# Single edits to a nanobody against a DUF2383 domain-containing protein

The target was a DUF2383 domain-containing protein from Eubacteriales.

Target sequence: MNLLKEVIKNCNVGVDAIDNIWENVKDTKLRETIWKQKVKIMDLSDRASKELGDEPSAKDGTYPNKMERAMMKAAVKMKSGLDKSTTNIAEMLIEGNNMGINDVVKTSHLYREEDTPFAGELIKLYDANVKELRRFL

Starting nanobody, numbered sequentially along the chain: EVQLVESGGGLVQPGGSLRLSCAASDYISSDDILGWYRQAPGKGREFVAAIFSGGNTDYADSVKGRFTISRDNSKNTVYLQMNSLRAEDTAVYYCAAYDGKNIRKTYWGQGTQVTVSS

Backbone model:
Amino acid sequence: MNLLKEVIKNCNVGVDAIDNIWENVKDTKLRETIWKQKVKIMDLSDRASKELGDEPSAKDGTYPNKMERAMMKAAVKMKSGLDKSTTNIAEMLIEGNNMGINDVVKTSHLYREEDTPFAGELIKLYDANVKELRRFL
Amino acid sequence: EVQLVESGGGLVQPGGSLRLSCAASDYISSDDILGWYRQAPGKGREFVAAIFSGGNTDYADSVKGRFTISRDNSKNTVYLQMNSLRAEDTAVYYCAAYDGKNIRKTYWGQGTQVTVSS
């Protein structure tokens, strides 16, 4: 269950990151791209949450807590506000997807006896997101 | 704050067509992203189609080539033309609007039932 909870939290962090950077994304094609990515991440989160049987919450480790969200919001808005170039925003988003992959992989190593198809699905989705985002570098 | 009201659902035979409408009670910005989702009994809500501010569209693979989303900004209305309907298209269809400035804000309609049956 701990790996499944990490997948859910990871998705919800990813959605929050897109929501926070959105105001600084000016390129129309990049906006369409990350909106589609948001929809796919939300779908994965919803399906994984249904498998867990609970709504995402910070108490259960399936949603970022208030402090985490505030820190993420501040960091994303500062970095994307200082440099609103499409290249910089794409680099920030690529970094976020790779961090998400790394976090899920690290968690899977801590809980080797827990196996869920959602972890592999997240990695595949985030890898695809990175490939799409490289077109904006 | 924005109310969305779907209409045009009903009972149709396989291979038939329906046109869904979604009227907004208040202004929809041309920058908003408009879309359709559906939910079959016992299943989660799934993405169907979206139309972006520039007119580009996106579709779920299961409906590509059969469904067409469009918008009429003068009427604050989004449409879903559904052709070649199949039994698996049976669901409650929901209209959605994503605020173009803050995509965290999403507005949902109440849904309209589409039933594809012989």
């Amino acid at each position: 269950m701990n790996l499944l909870k990490e997948v859910i939290k990871n998705c919800n962090v990813g959605v929050d990151a897109i929501d926070n950077i959105w105001e600084n994304v000016k390129d129309t094609k990049l906006r369409e791209t990350i909106w589609k990515q948001k929809v796919k991440i939300m779908d994965l989160s919803d399906r994984a949450s249904k498998e867990l049987g609970d709504e995402p919450s910070a108490k259960d480790g399936t949603y970022p807590n208030k402090m985490e969200r505030a820190m993420m919001k501040a960091a994303v808005k500062m970095k994307s506000g200082l440099d609103k170039s499409t290249t910089n925003i794409a680099e920030m988003l690529i970094e976020g997807n790779n961090m998400g992959i790394n976090d899920v992989v690290k968690t899977s190593h801590l809980y080797r006896e827990e196996d869920t198809p959602f972890a592999g699905e997240l990695i595949k989705l985030y890898d695809a997101n990175v490939k799409e985002l490289r077109r904006f570098l | 704050e924005v109310q969305l009201v779907e209409s045009g659902g009903g009972l149709v035979q396989p291979g038939g067509s329906l046109r869904l409408s979604c009227a907004a009670s208040d202004y929809i910005s041309s920058d908003d992203i408009l879309g359709w989702y559906r939910q079959a009994p016992g299943k989660g809500r799934e993405f169907v189609a979206a139309i972006f501010s520039g007119g580009n569209t996106d579709y779920a693979d299961s409906v590509k080539g059969r469904f067409t989303i469009s918008r009429d900004n003068s009427k604050n209305t989004v449409y879903l033309q559904m052709n070649s309907l199949r039994a698996e298209d049976t669901a409650v269809y929901y209209c959605a609007a994503y605020d173009g400035k803050n995509i965290r804000k999403t507005y949902w309609g109440q849904g309209t039932q589409v039933t594809v049956s012989s």

Every structure and every effect on binding described here was predicted by computation, and none was measured.

## The CDR3 loop

The first step, K105N, replaced a CDR3 lysine that had no steady contact with the target. The variant ranked far lower than the starting nanobody, which remained the parent sequence. It could not be placed reliably on the target, and direct contacts did not explain the loss.

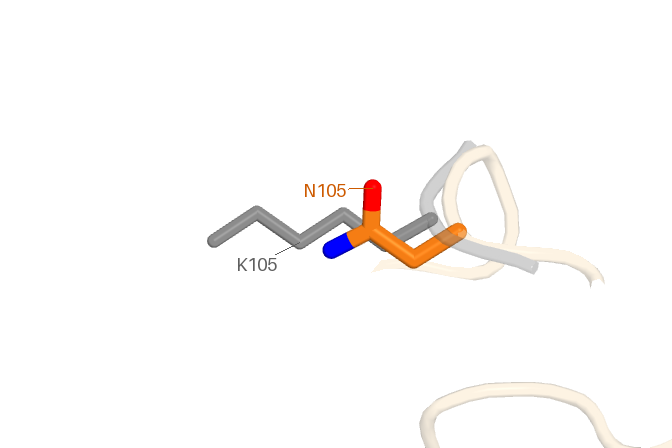
K105N, with the old side chain gray and the new one orange; target residues, blue in the close-ups, are here too distant to be drawn. Only one of the repeated predictions is pictured each time, with dashes for its possible hydrogen bonds; the text follows the consensus of the predictions, so the two can differ.

I103L altered an isoleucine that lay against the target's Asp19 and Trp22 and made a backbone hydrogen bond to its Lys38. The edit was predicted to impair binding severely. Leu103 touched target Trp22, Trp35 and Lys38 but lacked the hydrogen bond and the Asp19 contact, suggesting that moving the side chain's branch point had changed how the loop sat.

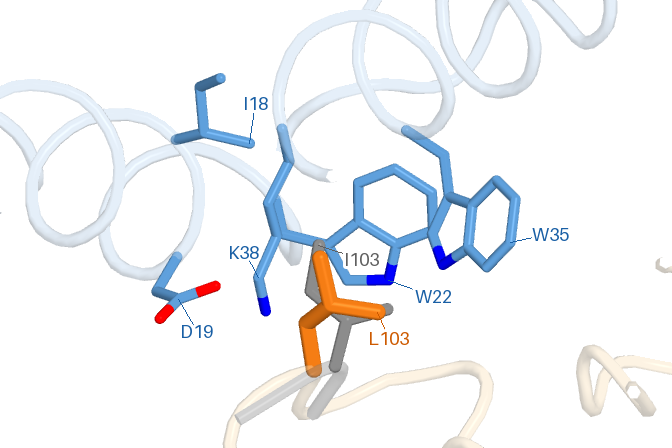
I103L among target residues Ile18, Asp19, Trp22, Trp35 and Lys38.

I103V shortened the same isoleucine, beside target Asp19 and Trp22, by one carbon. This variant ranked far below the parent sequence and had no dependable binding geometry. Since leucine preserved the size and valine the branching, the site probably required both.

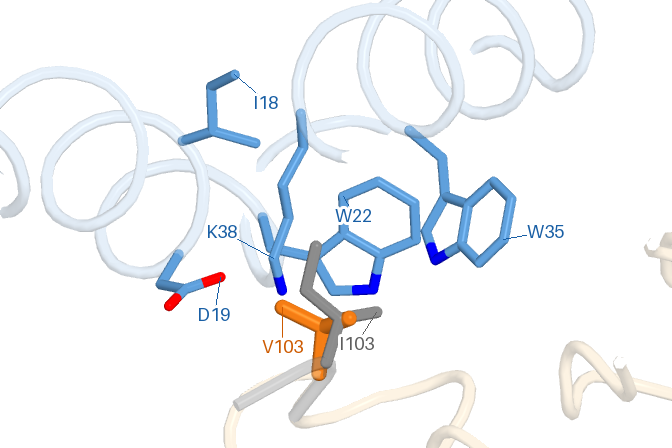
I103V among target residues Ile18, Asp19, Trp22, Trp35 and Lys38.

R104N replaced an arginine that formed salt bridges with target Asp16 and Asp19, rested against the latter and hydrogen-bonded to target Asn20. Predicted binding was greatly impaired. Asn104 kept only the packing against Asp19, and a new backbone hydrogen bond from framework Gly42 to target Lys50 did not compensate. The likely cause was the loss of a long, positive side chain facing an acidic patch.

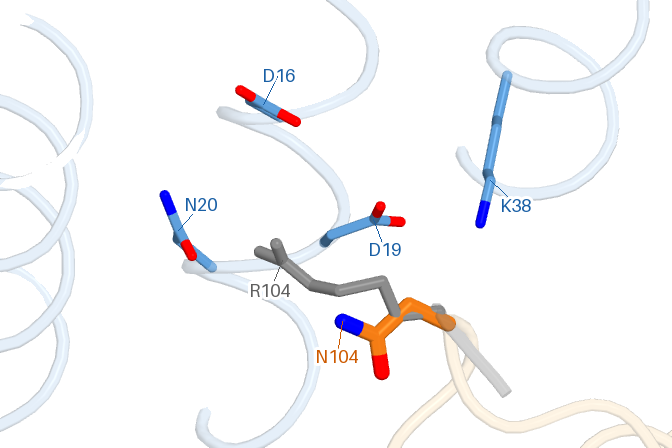
R104N with target residues Asp16, Asp19, Asn20 and Lys38.

## The CDR1 and CDR2 loops

In CDR2, N56A removed an amide that lay against target Glu32 and hydrogen-bonded to it. The design ranked far lower, and its position on the target was uncertain. A methyl group cannot donate a hydrogen bond to a carboxylate, which may account for the result.

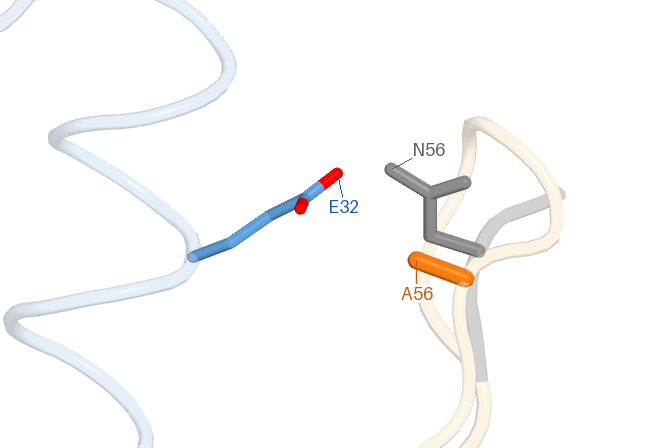
N56A beside target Glu32.

I33V trimmed the CDR1 isoleucine that rested against the target's Trp22 and Trp35. A large impairment of binding was predicted. No trustworthy complex emerged, but valine may have been too short to fill the space beside the indole rings.

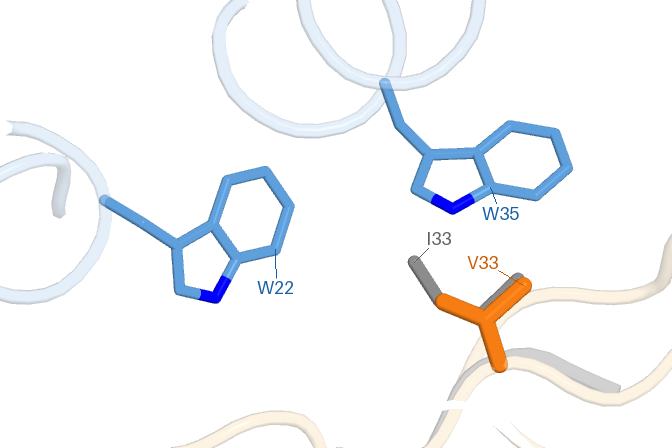
I33V, laid onto the pose of the parent sequence, with target Trp22 and Trp35.

S53G removed the side chain of a CDR2 serine that made no persistent contact with the target. The variant ranked higher and became the parent sequence. Gly53 made no steady contact either, so the contacts did not explain the gain. Glycine's backbone freedom may have let the loop settle more comfortably around the neighbouring binder residue Phe52.

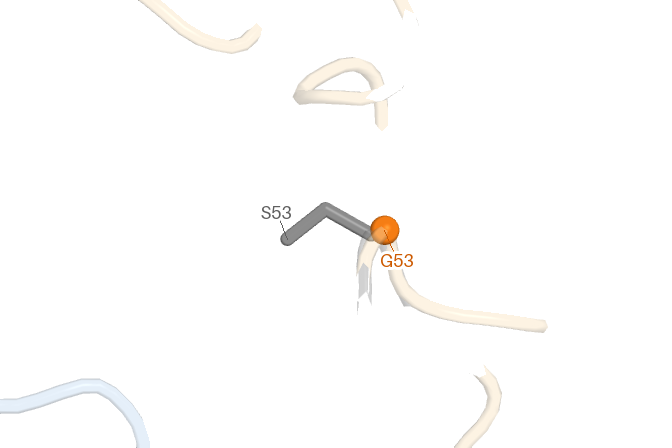
S53G, with no target residue near enough to be drawn.

## The aromatic residues around target Trp35

Y98I exchanged the CDR3 tyrosine lying against target Trp35 for a branched aliphatic residue. It ranked lower than the parent sequence, which now carried S53G. Ile98 still reached Trp35, but probably matched the flat indole less well than an aromatic ring had.

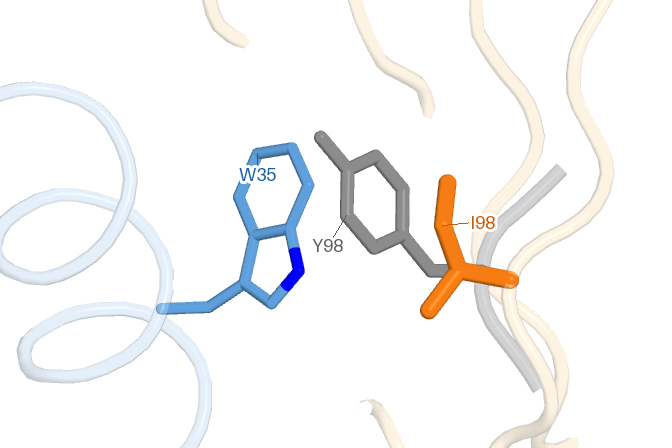
Y98I beside target Trp35.

F52S put a small polar residue in place of the CDR2 phenylalanine that contacted target Glu32, Trp35 and Lys36. The edit was predicted to impair binding greatly, and the nanobody could not be positioned with confidence. Serine presumably left bare the stretch of helix that the ring had covered.

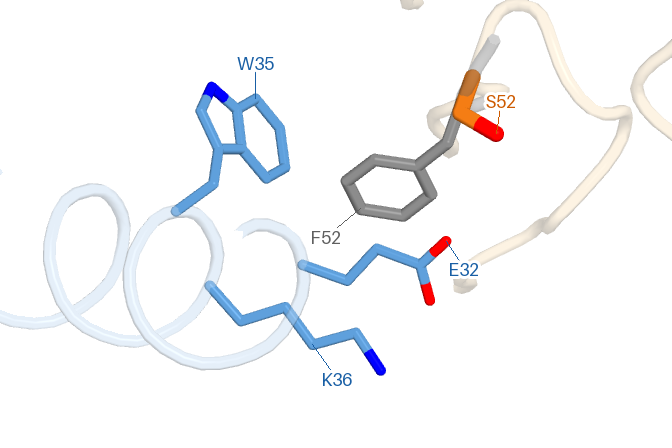
F52S, laid onto the pose of the parent sequence, with target Glu32, Trp35 and Lys36.

Y98F removed only the hydroxyl from the tyrosine next to target Trp35. The ranking was essentially unchanged, and the parent sequence kept Tyr98. Phe98 maintained the Trp35 contact, which suggested that the ring mattered and the hydroxyl contributed little.

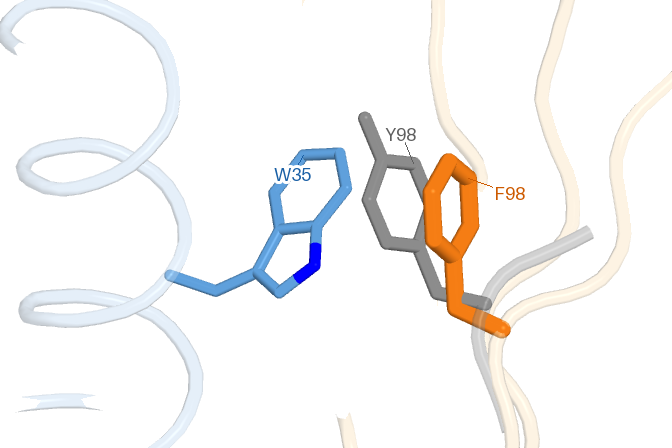
Y98F beside target Trp35.

## CDR3 at target Trp22 and the acidic patch

G100V added a branched side chain to a glycine whose backbone hydrogen-bonded to target Trp22 and Arg31. The variant fell far below the parent sequence, and no reliable arrangement of the complex was found. Valine may have crowded the target or disfavoured the backbone shape needed for those bonds.

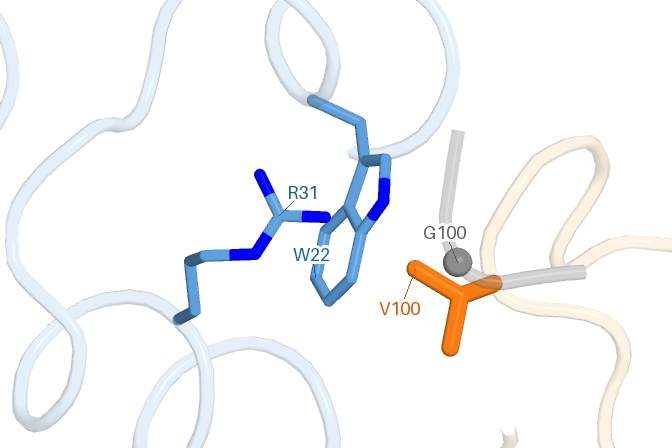
G100V with target Trp22 and Arg31.

R104H substituted histidine for the arginine that engaged target Asp16, Asp19 and Asn20. This step ranked far lower. His104 only grazed target Asp19 and Lys38. Being shorter than arginine and mostly uncharged at neutral pH, it probably shared asparagine's inability to replace the salt bridges.

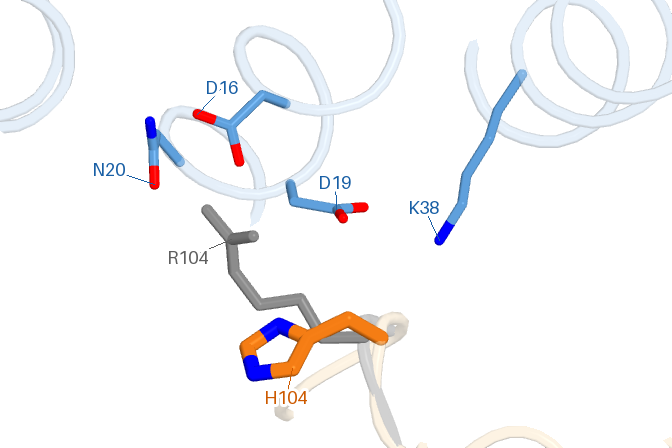
R104H with target residues Asp16, Asp19, Asn20 and Lys38.

G100R placed a long, charged side chain on the glycine bonded to target Trp22 and Arg31. Binding was predicted to be much impaired, and the binding mode was left unresolved. Repulsion from Arg31 was possible, but the similar result with valine pointed more simply to a need for glycine's small size or flexibility.

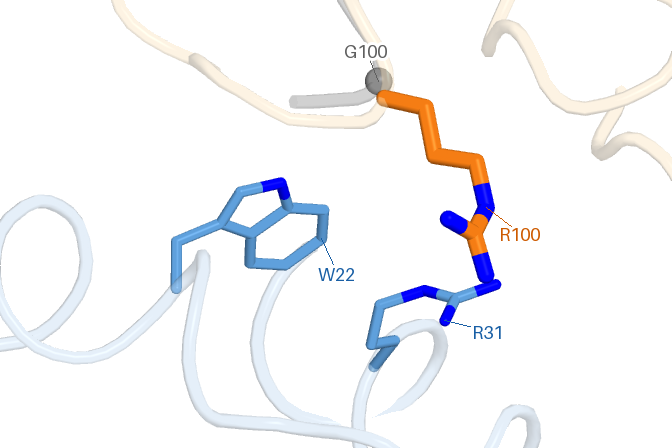
G100R with target Trp22 and Arg31.

K101F changed a lysine that only brushed target Trp22. The design ranked lower. Phe101 made just glancing contact with target Trp22 and Glu23, so the edit probably left a hydrophobic ring exposed where a charged group had been well solvated.

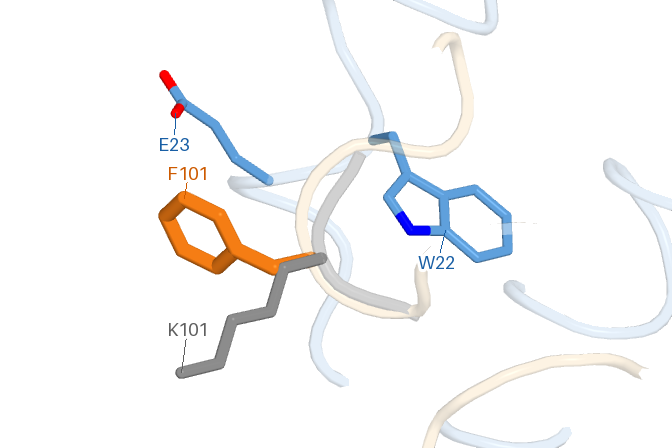
K101F near target Trp22 and Glu23.

## CDR1 and the flanks of CDR3

L34M altered a CDR1 leucine with no lasting contact to the target. It was predicted to impair binding. Met34 likewise made no steady contact, so the interface offered no explanation, although packing within the nanobody may have been disturbed.

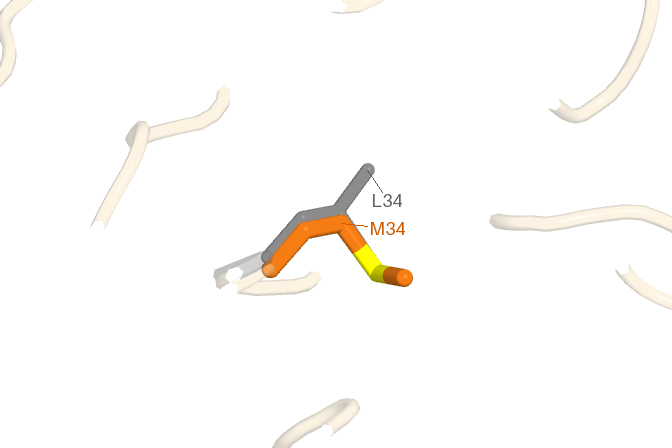
L34M, with no target residue near enough to be drawn.

I33W enlarged the isoleucine that sat against target Trp22 and Trp35. The variant ranked far lower and could not be confidently placed. Taken with I33V, this suggested a closely fitted space that valine underfilled and tryptophan overfilled.

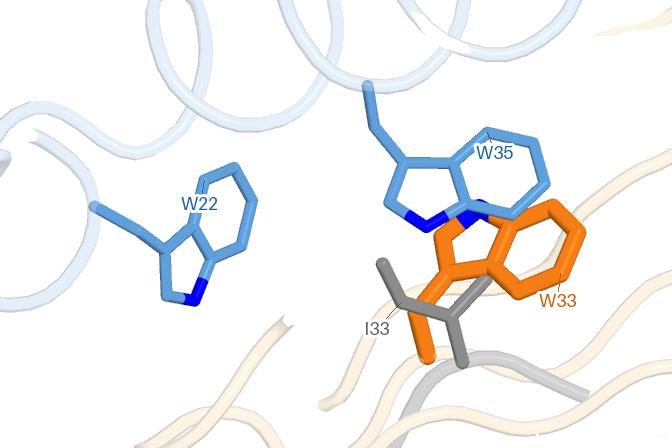
I33W with target Trp22 and Trp35.

T106V swapped a hydroxyl for a methyl group on a CDR3 threonine that had no steady target contact. The edit was predicted to improve binding and joined S53G in the parent sequence. Val106 also stayed out of steady contact, while binder Ile103 ceased to lie against target Asp19. These contacts did not explain the gain, though valine's preference for extended strands may have steadied the base of the loop.

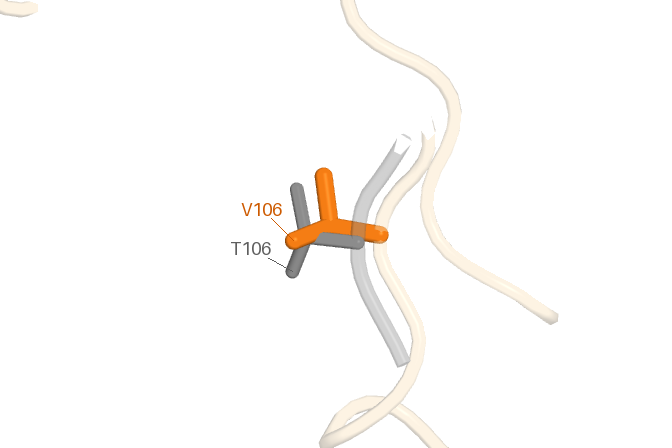
T106V, with no target residue near enough to be drawn.

Y98Q replaced the tyrosine ring beside target Trp35 with a flexible amide. It ranked far below the updated parent sequence. Gln98 touched Trp35 and even hydrogen-bonded to it, while binder Ile103 lost its own contact with that tryptophan and returned to target Asp19. The polar bond apparently could not replace nonpolar surface, consistent with phenylalanine being tolerated here and isoleucine costing less than glutamine.

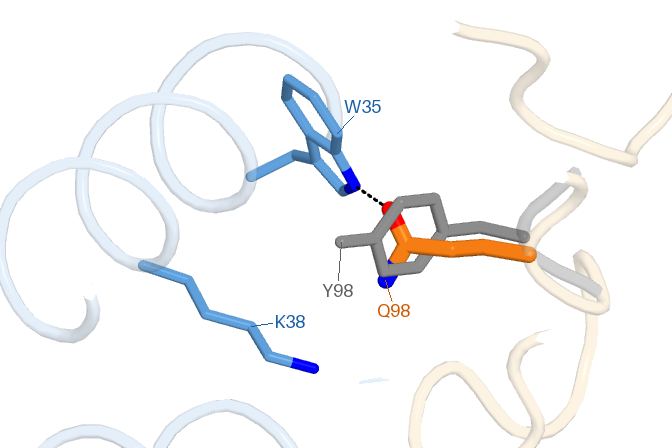
Y98Q with target Trp35 and Lys38.

## The interface as a whole

The best design, S53G+T106V, ranked far higher than the starting nanobody, and its interface was predicted with confidence.

Final sequence: EVQLVESGGGLVQPGGSLRLSCAASDYISSDDILGWYRQAPGKGREFVAAIFGGGNTDYADSVKGRFTISRDNSKNTVYLQMNSLRAEDTAVYYCAAYDGKNIRKVYWGQGTQVTVSS

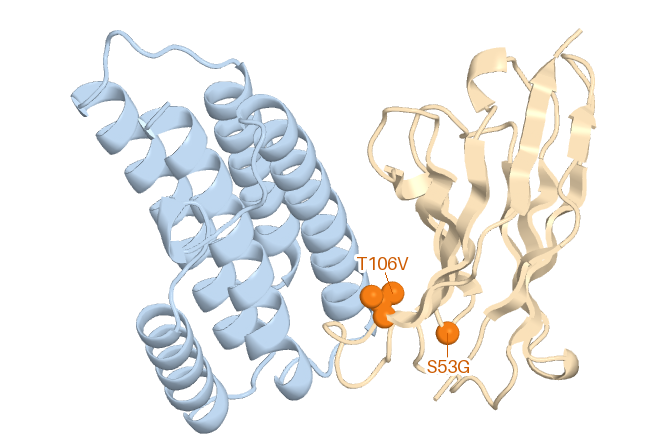
The final complex, with the target pale blue, the binder pale orange and the positions changed by S53G+T106V shown as orange spheres.

The predictions favoured a binder that surrounded the target's Trp35 with nonpolar side chains, supplied by Ile33, Phe47, Ala50, Phe52, Tyr98 and Ile103, with both isoleucines also reaching target Trp22. Isoleucine was preferred over every alternative tried at binder positions 33 and 103, and aromatic rings were preferred at 52 and 98. Binder Phe47 also touched target Val39, Asp58 touched target Lys36, and the Gly42 backbone bonded to target Lys50, but these binder residues and Ala50 were never varied.

Around this core, the predictions favoured specific polar partners. Binder Asn56 bonded to target Glu32, the Gly100 backbone to target Trp22 and Arg31, and the Ile103 backbone to target Lys38. Position 104 called for arginine's reach and charge to engage target Asp16, Asp19 and Asn20, despite the like charge of target Arg69 nearby.

The edits to avoid were those that reshaped the fitted isoleucines, removed an aromatic ring or polar anchor, gave position 100 a side chain, or put a hydrophobic ring at the peripheral position 101. Both predicted gains came from residues without steady target contact, Gly53 and Val106, each close in sequence to a contact residue. Such positions were not freely changeable, however, since K105N and L34M both ranked lower. Overall, the predictions favoured keeping the contact side chains intact and making small adjustments to the loops that carried them.